The surface this nanobody covers on Oter_2776, a nucleoid-associated protein from Verrucomicrobiota, consists mainly of one face of a helix and the glycine-rich loop beside it. All the structures and binding effects described here are computed, and none has been measured.

The target sequence is: MAGVGKLLKQAQKMQRGIEALQAQLEAKEIDVTAGGGAVKIKVSGSGKFLALSLDSEFLKEDAKLVSDTLLAAIQDAAKQAKDYNDAEMQKVTSAFQVPGFM

The nanobody starts as: QWQLVESGGGLVQAGGSLRLSCTASGFTVSIYPMAWYRQTAGNEREWVAFIRPNGSIYYAKSVKGRFTISRDNAKNTVYLQMNSLKPEDTAVYYCATATEPIGGPRYFDYWGQGTPVTVSS

This is the structural model for those sequences.
């Protein structure tokens, strides 16, 4: 009976941790720039792209330069969001691997 | 410390050719974006060409088809081959680099002293 109670309490704490993580990821905003501010992107910790800003003078450049720079910024933003998500998930899951943890 | 030294500037007649060199020290040219800019009297510097670490090359519209940027990693040097030169190409030419690996027309951190190019008609 005492062992079952500890396991239930641990499961409930893990569930609250996961729910808090999801809220944290959605609330986290990551700003990425490329080309010295020619491209600015905002992405959430959950990987949702929230904003894109392009410098008006930069848009006058050749299409290849504009698109290559934009793609690099998008890939960087996606990577940063993924790295954040992975790091925060590791913290939550590793907290429940300690022996005797409720 | 990062240093950039341009050379190869001079006087040339319209229609002629000139090759500029930019030798770097303190860093490896293949790891960072490398650019050529130019400046005429009373104006801000304008980008001419740049090469990214991954080898992607970009030119300003005014020089595309006439100028070629290249790099020689063994000599830690970047070149600007300028063909079909026009009087409006007259400027001081600068080599530049940035610690940001992408770089762009509005952003380079480190500059050489410049090499003057005069194109006479």
């Amino acid at each position: 009976m005492a062992g079952v109670g500890k396991l239930l309490k641990q499961a409930q704490k893990m569930q609250r941790g996961i729910e808090a993580l999801q809220a944290q990821l959605e609330a986290k905003e990551i700003d990425v720039t490329a080309g010295g501010g020619a491209v600015k992107i905002k992405v959430s910790g959950s990987g949702k792209f929230l904003a894109l800003s392009l410098d008006s003078e930069f848009l006058k450049e050749d299409a290849k330069l504009v698109s290559d720079t934009l793609l690099a910024a998008i890939q960087d933003a996606a990577k940063q969001a993924k790295d954040y998500n992975d790091a925060e998930m590791q913290k939550v899951t590793s907290a429940f691997q300690v022996p005797g943890f409720m | 410390q990062w240093q950039l030294v341009e050379s190869g500037g001079g006087l040339v007649q319209a229609g002629g050719s000139l090759r500029l060199s930019c030798t770097a020290s303190g860093f490896t040219v293949s790891i960072y974006p490398m650019a050529w800019y130019r400046q005429t009297a009373g104006n801000e510097r304008e980008w001419v060409a740049f090469i990214r670490p991954n080898g992607s090359i970009y030119y300003a519209k005014s020089v595309k088809g006439r100028f070629t940027i290249s790099r020689d990693n063994a000599k830690n040097t970047v070149y600007l081959q300028m063909n079909s030169l026009k009087p409006e190409d007259t400027a001081v030419y600068y080599c530049a680099t940035a610690t940001e690996p992408i770089g762009g027309p509005r952003y380079f951190d480190y500059w050489g002293q410049g090499t003057p190019v005069t194109v006479s008609s």

Numbering runs sequentially along each chain, without an antibody scheme. Each variant is built on the working design, meaning the best binder so far.

The first substitution, E100Q, is in CDR3, where Glu100 hydrogen-bonds to the backbone of the target's Gly35 and Gly36. It is flagged as probably looser than the working design in the prediction, and no reliable pose emerges. Glutamine has nearly the same shape, which suggests that the loop prefers a charged carboxylate.

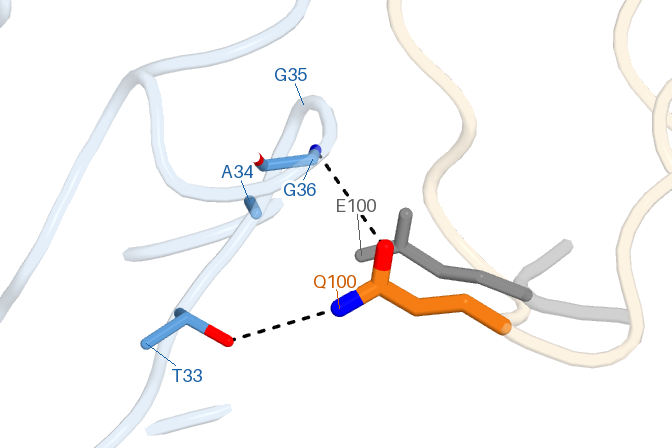
E100Q beside target Thr33 to Gly36, with the old side chain gray, the new one orange and the target's residues blue. Dashes in these pictures mark polar contacts in a single prediction; the text follows the consensus of the predictions, so the two can differ.

E100L puts leucine in place of the same loop-binding glutamate. The prediction marks it as a far worse binder. Its placement is uncertain, but a hydrocarbon side chain cannot hydrogen-bond and would presumably leave the loop's backbone unsatisfied.

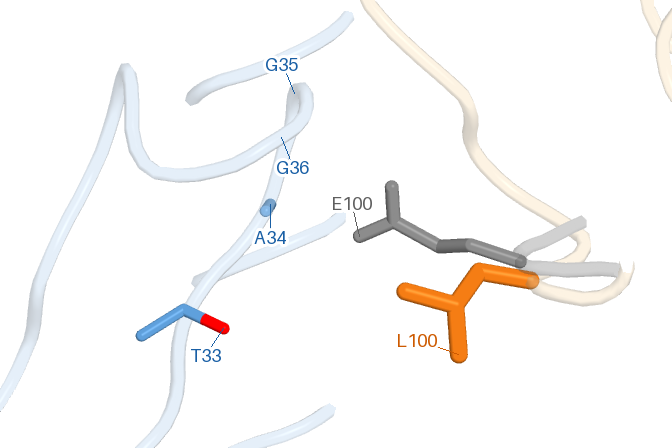
E100L beside target Thr33 to Gly36.

In CDR2, R52S replaces an arginine that hydrogen-bonds to target Thr69. Once it is in the sequence, predicted affinity is far lower. The complex takes no dependable arrangement, and serine is probably too short to reach the helix.

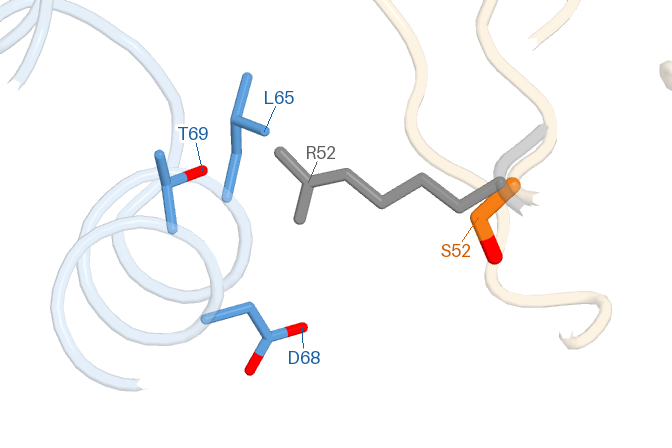
R52S laid onto the earlier design's pose, with target Leu65, Asp68 and Thr69.

E100N returns to the glutamate that holds target Gly35 and Gly36. This variant is predicted to be much looser than the working design, with no trustworthy pose. Asparagine gives up both charge and length, which may be why it fares worse than glutamine.

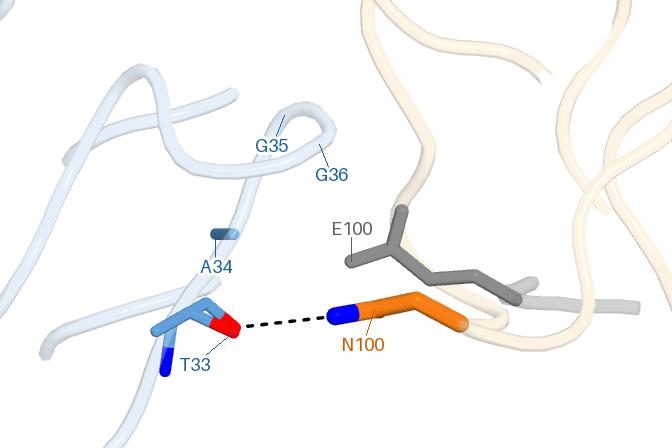
E100N beside target Thr33 to Gly36.

P101K and G103A come together in CDR3, where Pro101 has no stable contact and Gly103 only grazes target Gly35. The computed verdict is a better binder, and both are carried forward. Lys101 and Ala103 touch no more than their predecessors, but Ile102 between them gains a backbone-to-backbone hydrogen bond with target Gly35. The pair may reshape CDR3 to fit the loop, though neither can be credited alone.

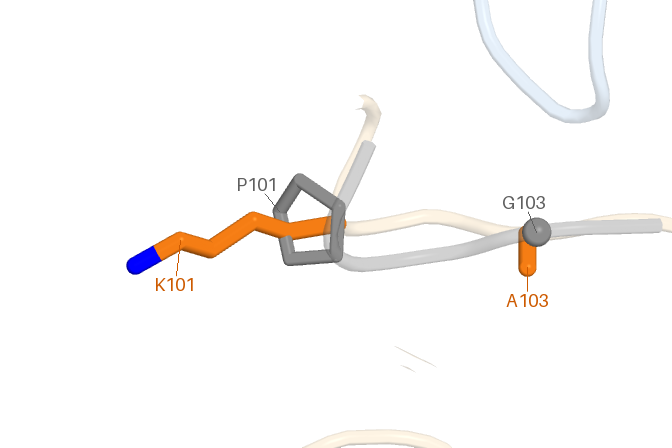
P101K and G103A, with no target residue close enough to draw.

F50S changes the CDR2 phenylalanine that rests on target Leu65. With serine there, affinity is expected to fall sharply. No convincing pose remains, probably because a small polar group cannot cover the leucine as the ring does.

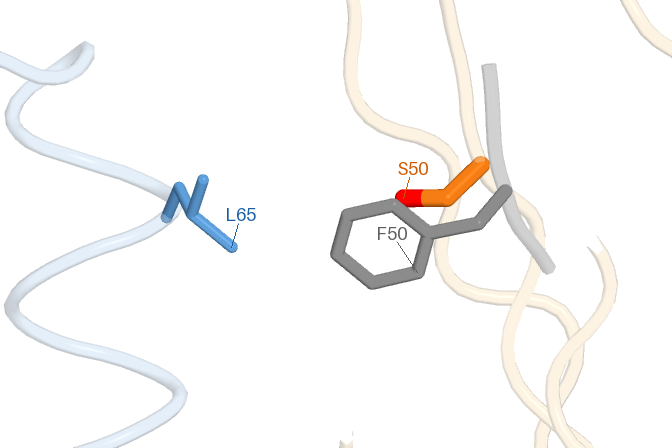
F50S beside target Leu65.

E100D shortens Glu100, which now lies against target Ala34 and Gly35 while bonding to the Gly35 and Gly36 backbone. The prediction flags it as looser than the working design. Asp100 only brushes the two glycines, and the binder's Pro105 loses its contact with target Phe58. Charge alone seems insufficient, since the carboxylate also has to reach the loop.

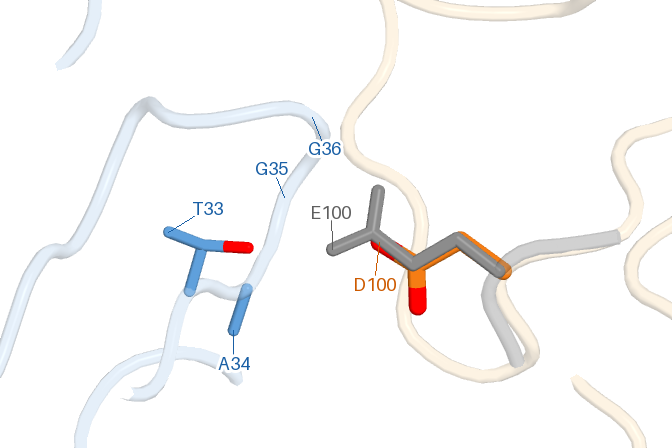
E100D beside target Thr33 to Gly36.

Y58E and P105H alter CDR2 and CDR3 respectively. Tyr58 lies against target Leu65 and Asp68, hydrogen-bonding to the latter, while Pro105 meets target Phe58, Glu61 and Leu65. The pair is modelled as a much poorer binder, with no settled pose. A glutamate near target Asp68 could be repelled, and histidine might fit the proline's site badly, but the effects cannot be separated.

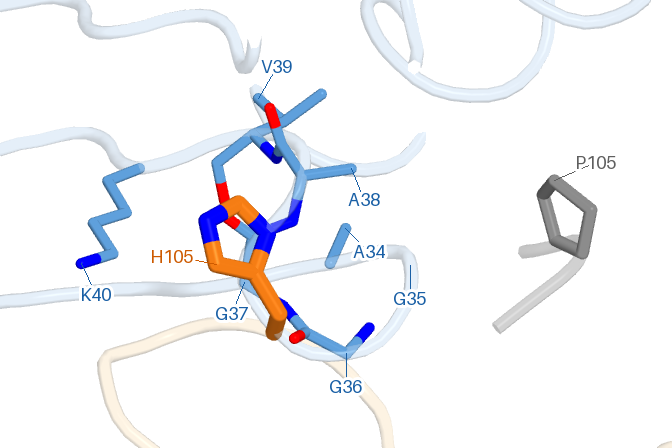
P105H laid onto the earlier design's pose, with target Ala34 to Lys40.

A98T changes a residue near the start of CDR3 that has no persistent target contact. Once threonine is in place, predicted affinity is higher, and this becomes the working design. Thr98 makes no lasting contact either, but the binder's Lys101 gains a salt bridge to target Asp76, which Ile102 now touches too. The branched side chain may act indirectly by adjusting how CDR3 sits.

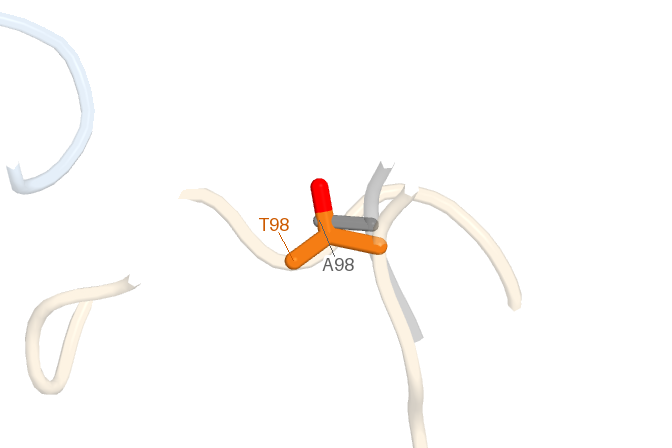
A98T, with no target residue close enough to draw.

Y58W and R106D replace the tyrosine lying along target Lys64, Leu65 and Asp68 and a CDR3 arginine salt-bridged to target Asp55. The variant comes out far looser than the working design in the calculation, and its pose is unresolved. Charge reversal would set two acids together, while tryptophan adds bulk and lacks the tyrosine hydroxyl. Either or both could be responsible.

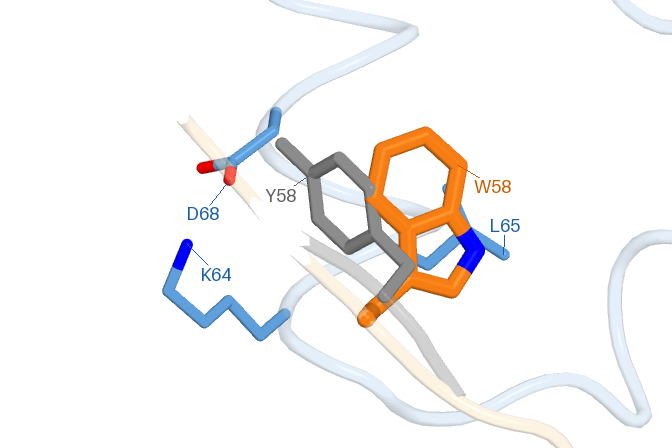
Y58W laid onto the earlier design's pose, with target Lys64, Leu65 and Asp68.

R52Y exchanges the arginine that both touches and hydrogen-bonds to target Thr69 for an aromatic residue. It registers as a far worse binder in the prediction, without a reliable placement. Taken with serine, this suggests that the site needs arginine's flexible reach or its charged tip, which a hydroxyl does not replace.

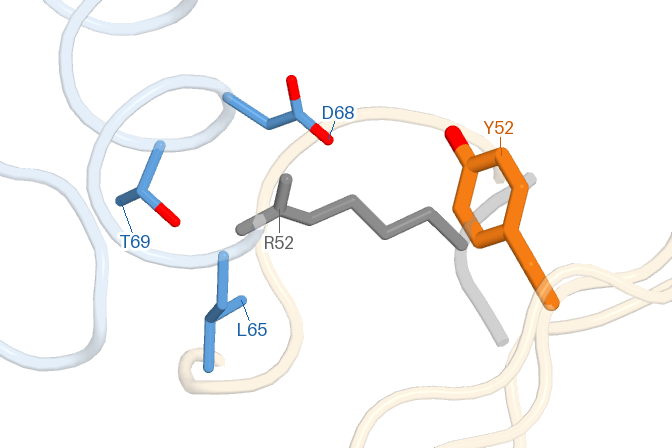
R52Y beside target Leu65, Asp68 and Thr69.

F50K puts lysine where the phenylalanine ring meets target Leu65. With this substitution, computed affinity drops steeply. There is no dependable pose to inspect, but burying a charge against leucine should be costly, and lysine, like serine, lacks a broad nonpolar face.

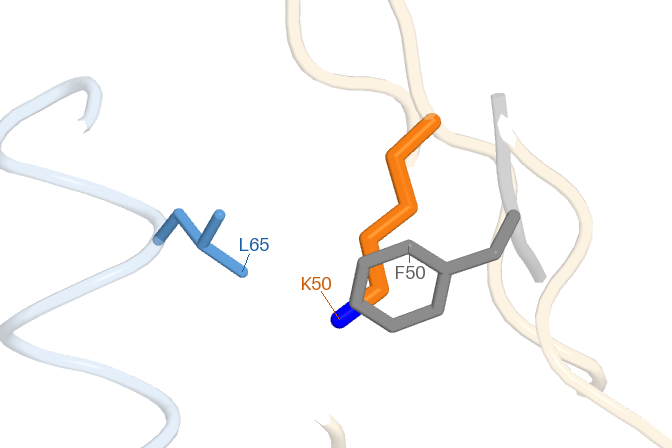
F50K beside target Leu65.

Y107S trims a CDR3 tyrosine that leans on target Gly36. It is flagged as probably tighter than the working design in the prediction, and is kept. Ser107 hydrogen-bonds to that glycine's backbone, the binder's Ile102 gains contact with target Thr69, and its Pro105 loses contact with target Glu61. Glycine offers a ring little to grip, so a small polar group plausibly suits it better.

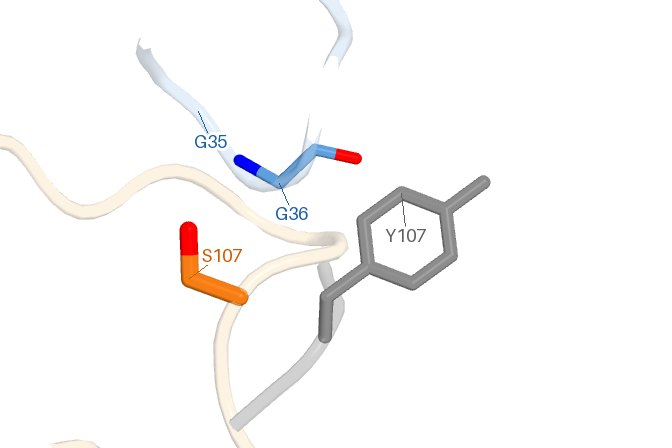
Y107S beside target Gly35 and Gly36.

F50D and R52S together replace the CDR2 residues that contact target Leu65 and Thr69. The computed verdict is a much worse binder, with no well-defined pose. R52S was already very costly alone in the starting design, so the share due to Asp50 is unknown, although an acid is an unlikely partner for leucine.

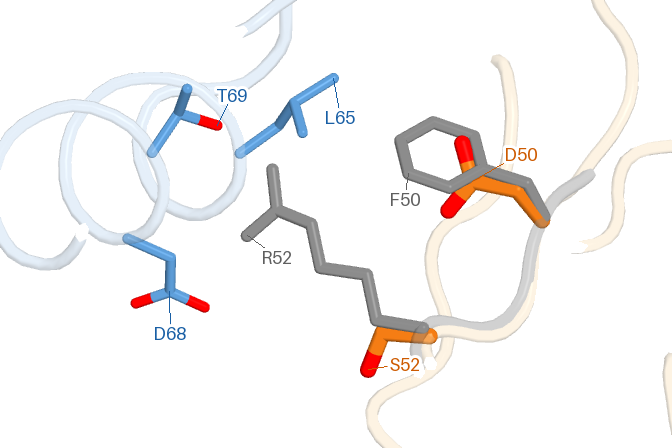
F50D and R52S laid onto the earlier design's pose, with target Leu65, Asp68 and Thr69.

N54D in CDR2 and T98S in CDR3 change two residues without stable target contacts. Once both are in the sequence, predicted affinity is about the same, and the working design stands. Neither new residue engages the target. A salt bridge from the binder's framework Lys64 to target Asp62 disappears, as does the contact of its Ile102 with target Thr69, so these may contribute little.

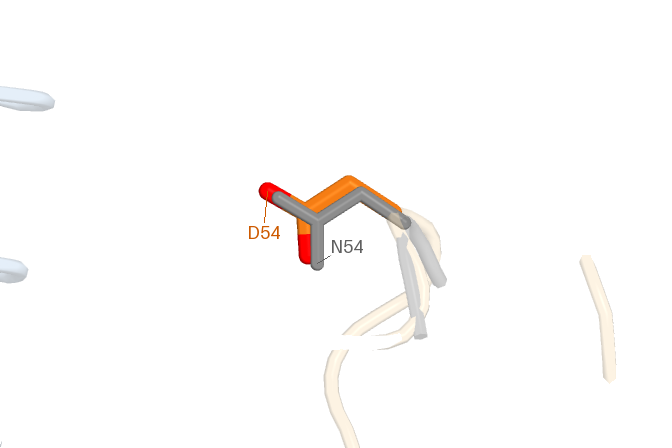
N54D, with no target residue close enough to draw.

I31S replaces a CDR1 isoleucine that has no consistent contact with the target. It is predicted to be about indistinguishable from the working design and is not kept. Ser31 finds no steady partner either, which probably explains the tolerance, and the bridge from binder Lys64 to target Asp62 again goes without evident cost.

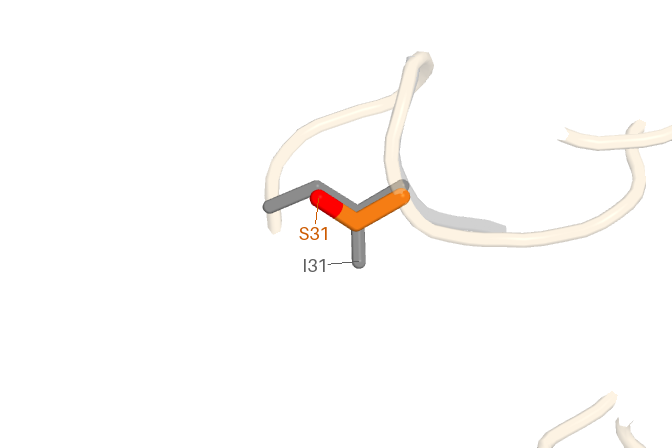
I31S, with no target residue close enough to draw.

E100H and A103Q replace the glutamate bonded to target Gly35 and Gly36 and the alanine that skims Gly35. The pair is modelled as a worse binder and is set aside. His100 holds no stable contact, and Gln103 only grazes target Gly35 and Thr69. The binder's Lys61 and Pro105 pick up target Glu61, while its Ile102 loses target Thr69. Given the other substitutions at position 100, the missing backbone bonds are the likeliest cause, though Gln103 may contribute.

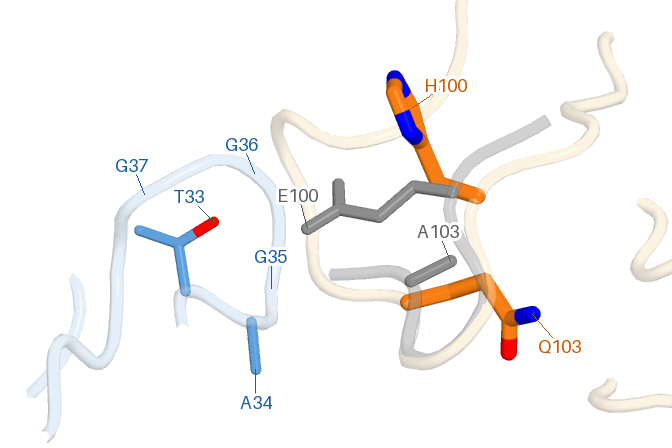
E100H and A103Q beside target Thr33 to Gly37.

The best design of the series carries A98T, P101K, G103A and Y107S. It is predicted to bind far better than the start, with moderate confidence in the modelled interface.

Its sequence is: QWQLVESGGGLVQAGGSLRLSCTASGFTVSIYPMAWYRQTAGNEREWVAFIRPNGSIYYAKSVKGRFTISRDNAKNTVYLQMNSLKPEDTAVYYCATTTEKIAGPRSFDYWGQGTPVTVSS

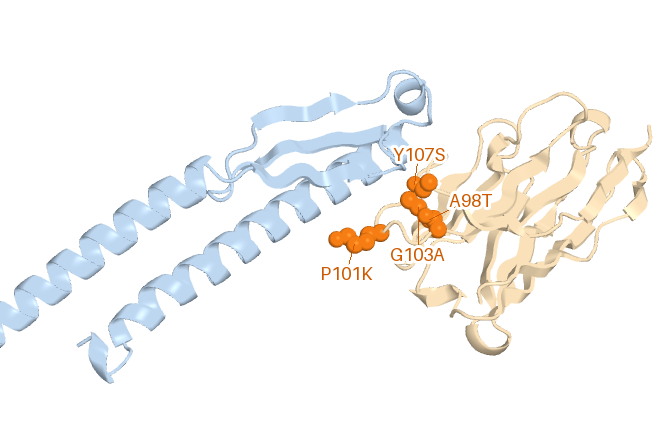
The whole final complex, with the target pale blue, the binder pale orange and the side chains that differ from the start as orange spheres.

Along the target's helix, the predictions favor nonpolar cover for Leu65, supplied by the binder's Phe50 together with Trp47, Tyr58 and Pro105, and a long hydrogen-bond donor, Arg52, for target Thr69. They also support keeping Tyr58 bonded to target Asp68, Pro105 against target Phe58 and Arg106 paired with target Asp55, although those three were changed only in double substitutions.

At the target's glycine loop, they favor hydrogen bonds to the backbone, made by a full-length glutamate at binder position 100, the main chain of Ile102 and a small polar serine at 107. Thr98 and the Lys101 and Ala103 pair seem to help indirectly, as the salt bridge to target Asp76 is absent from the final interface. Binder positions 31 and 54 appear tolerant. What the predictions disfavor is a small polar or charged residue at 50, serine or tyrosine at 52, and any shortening or neutralizing of Glu100.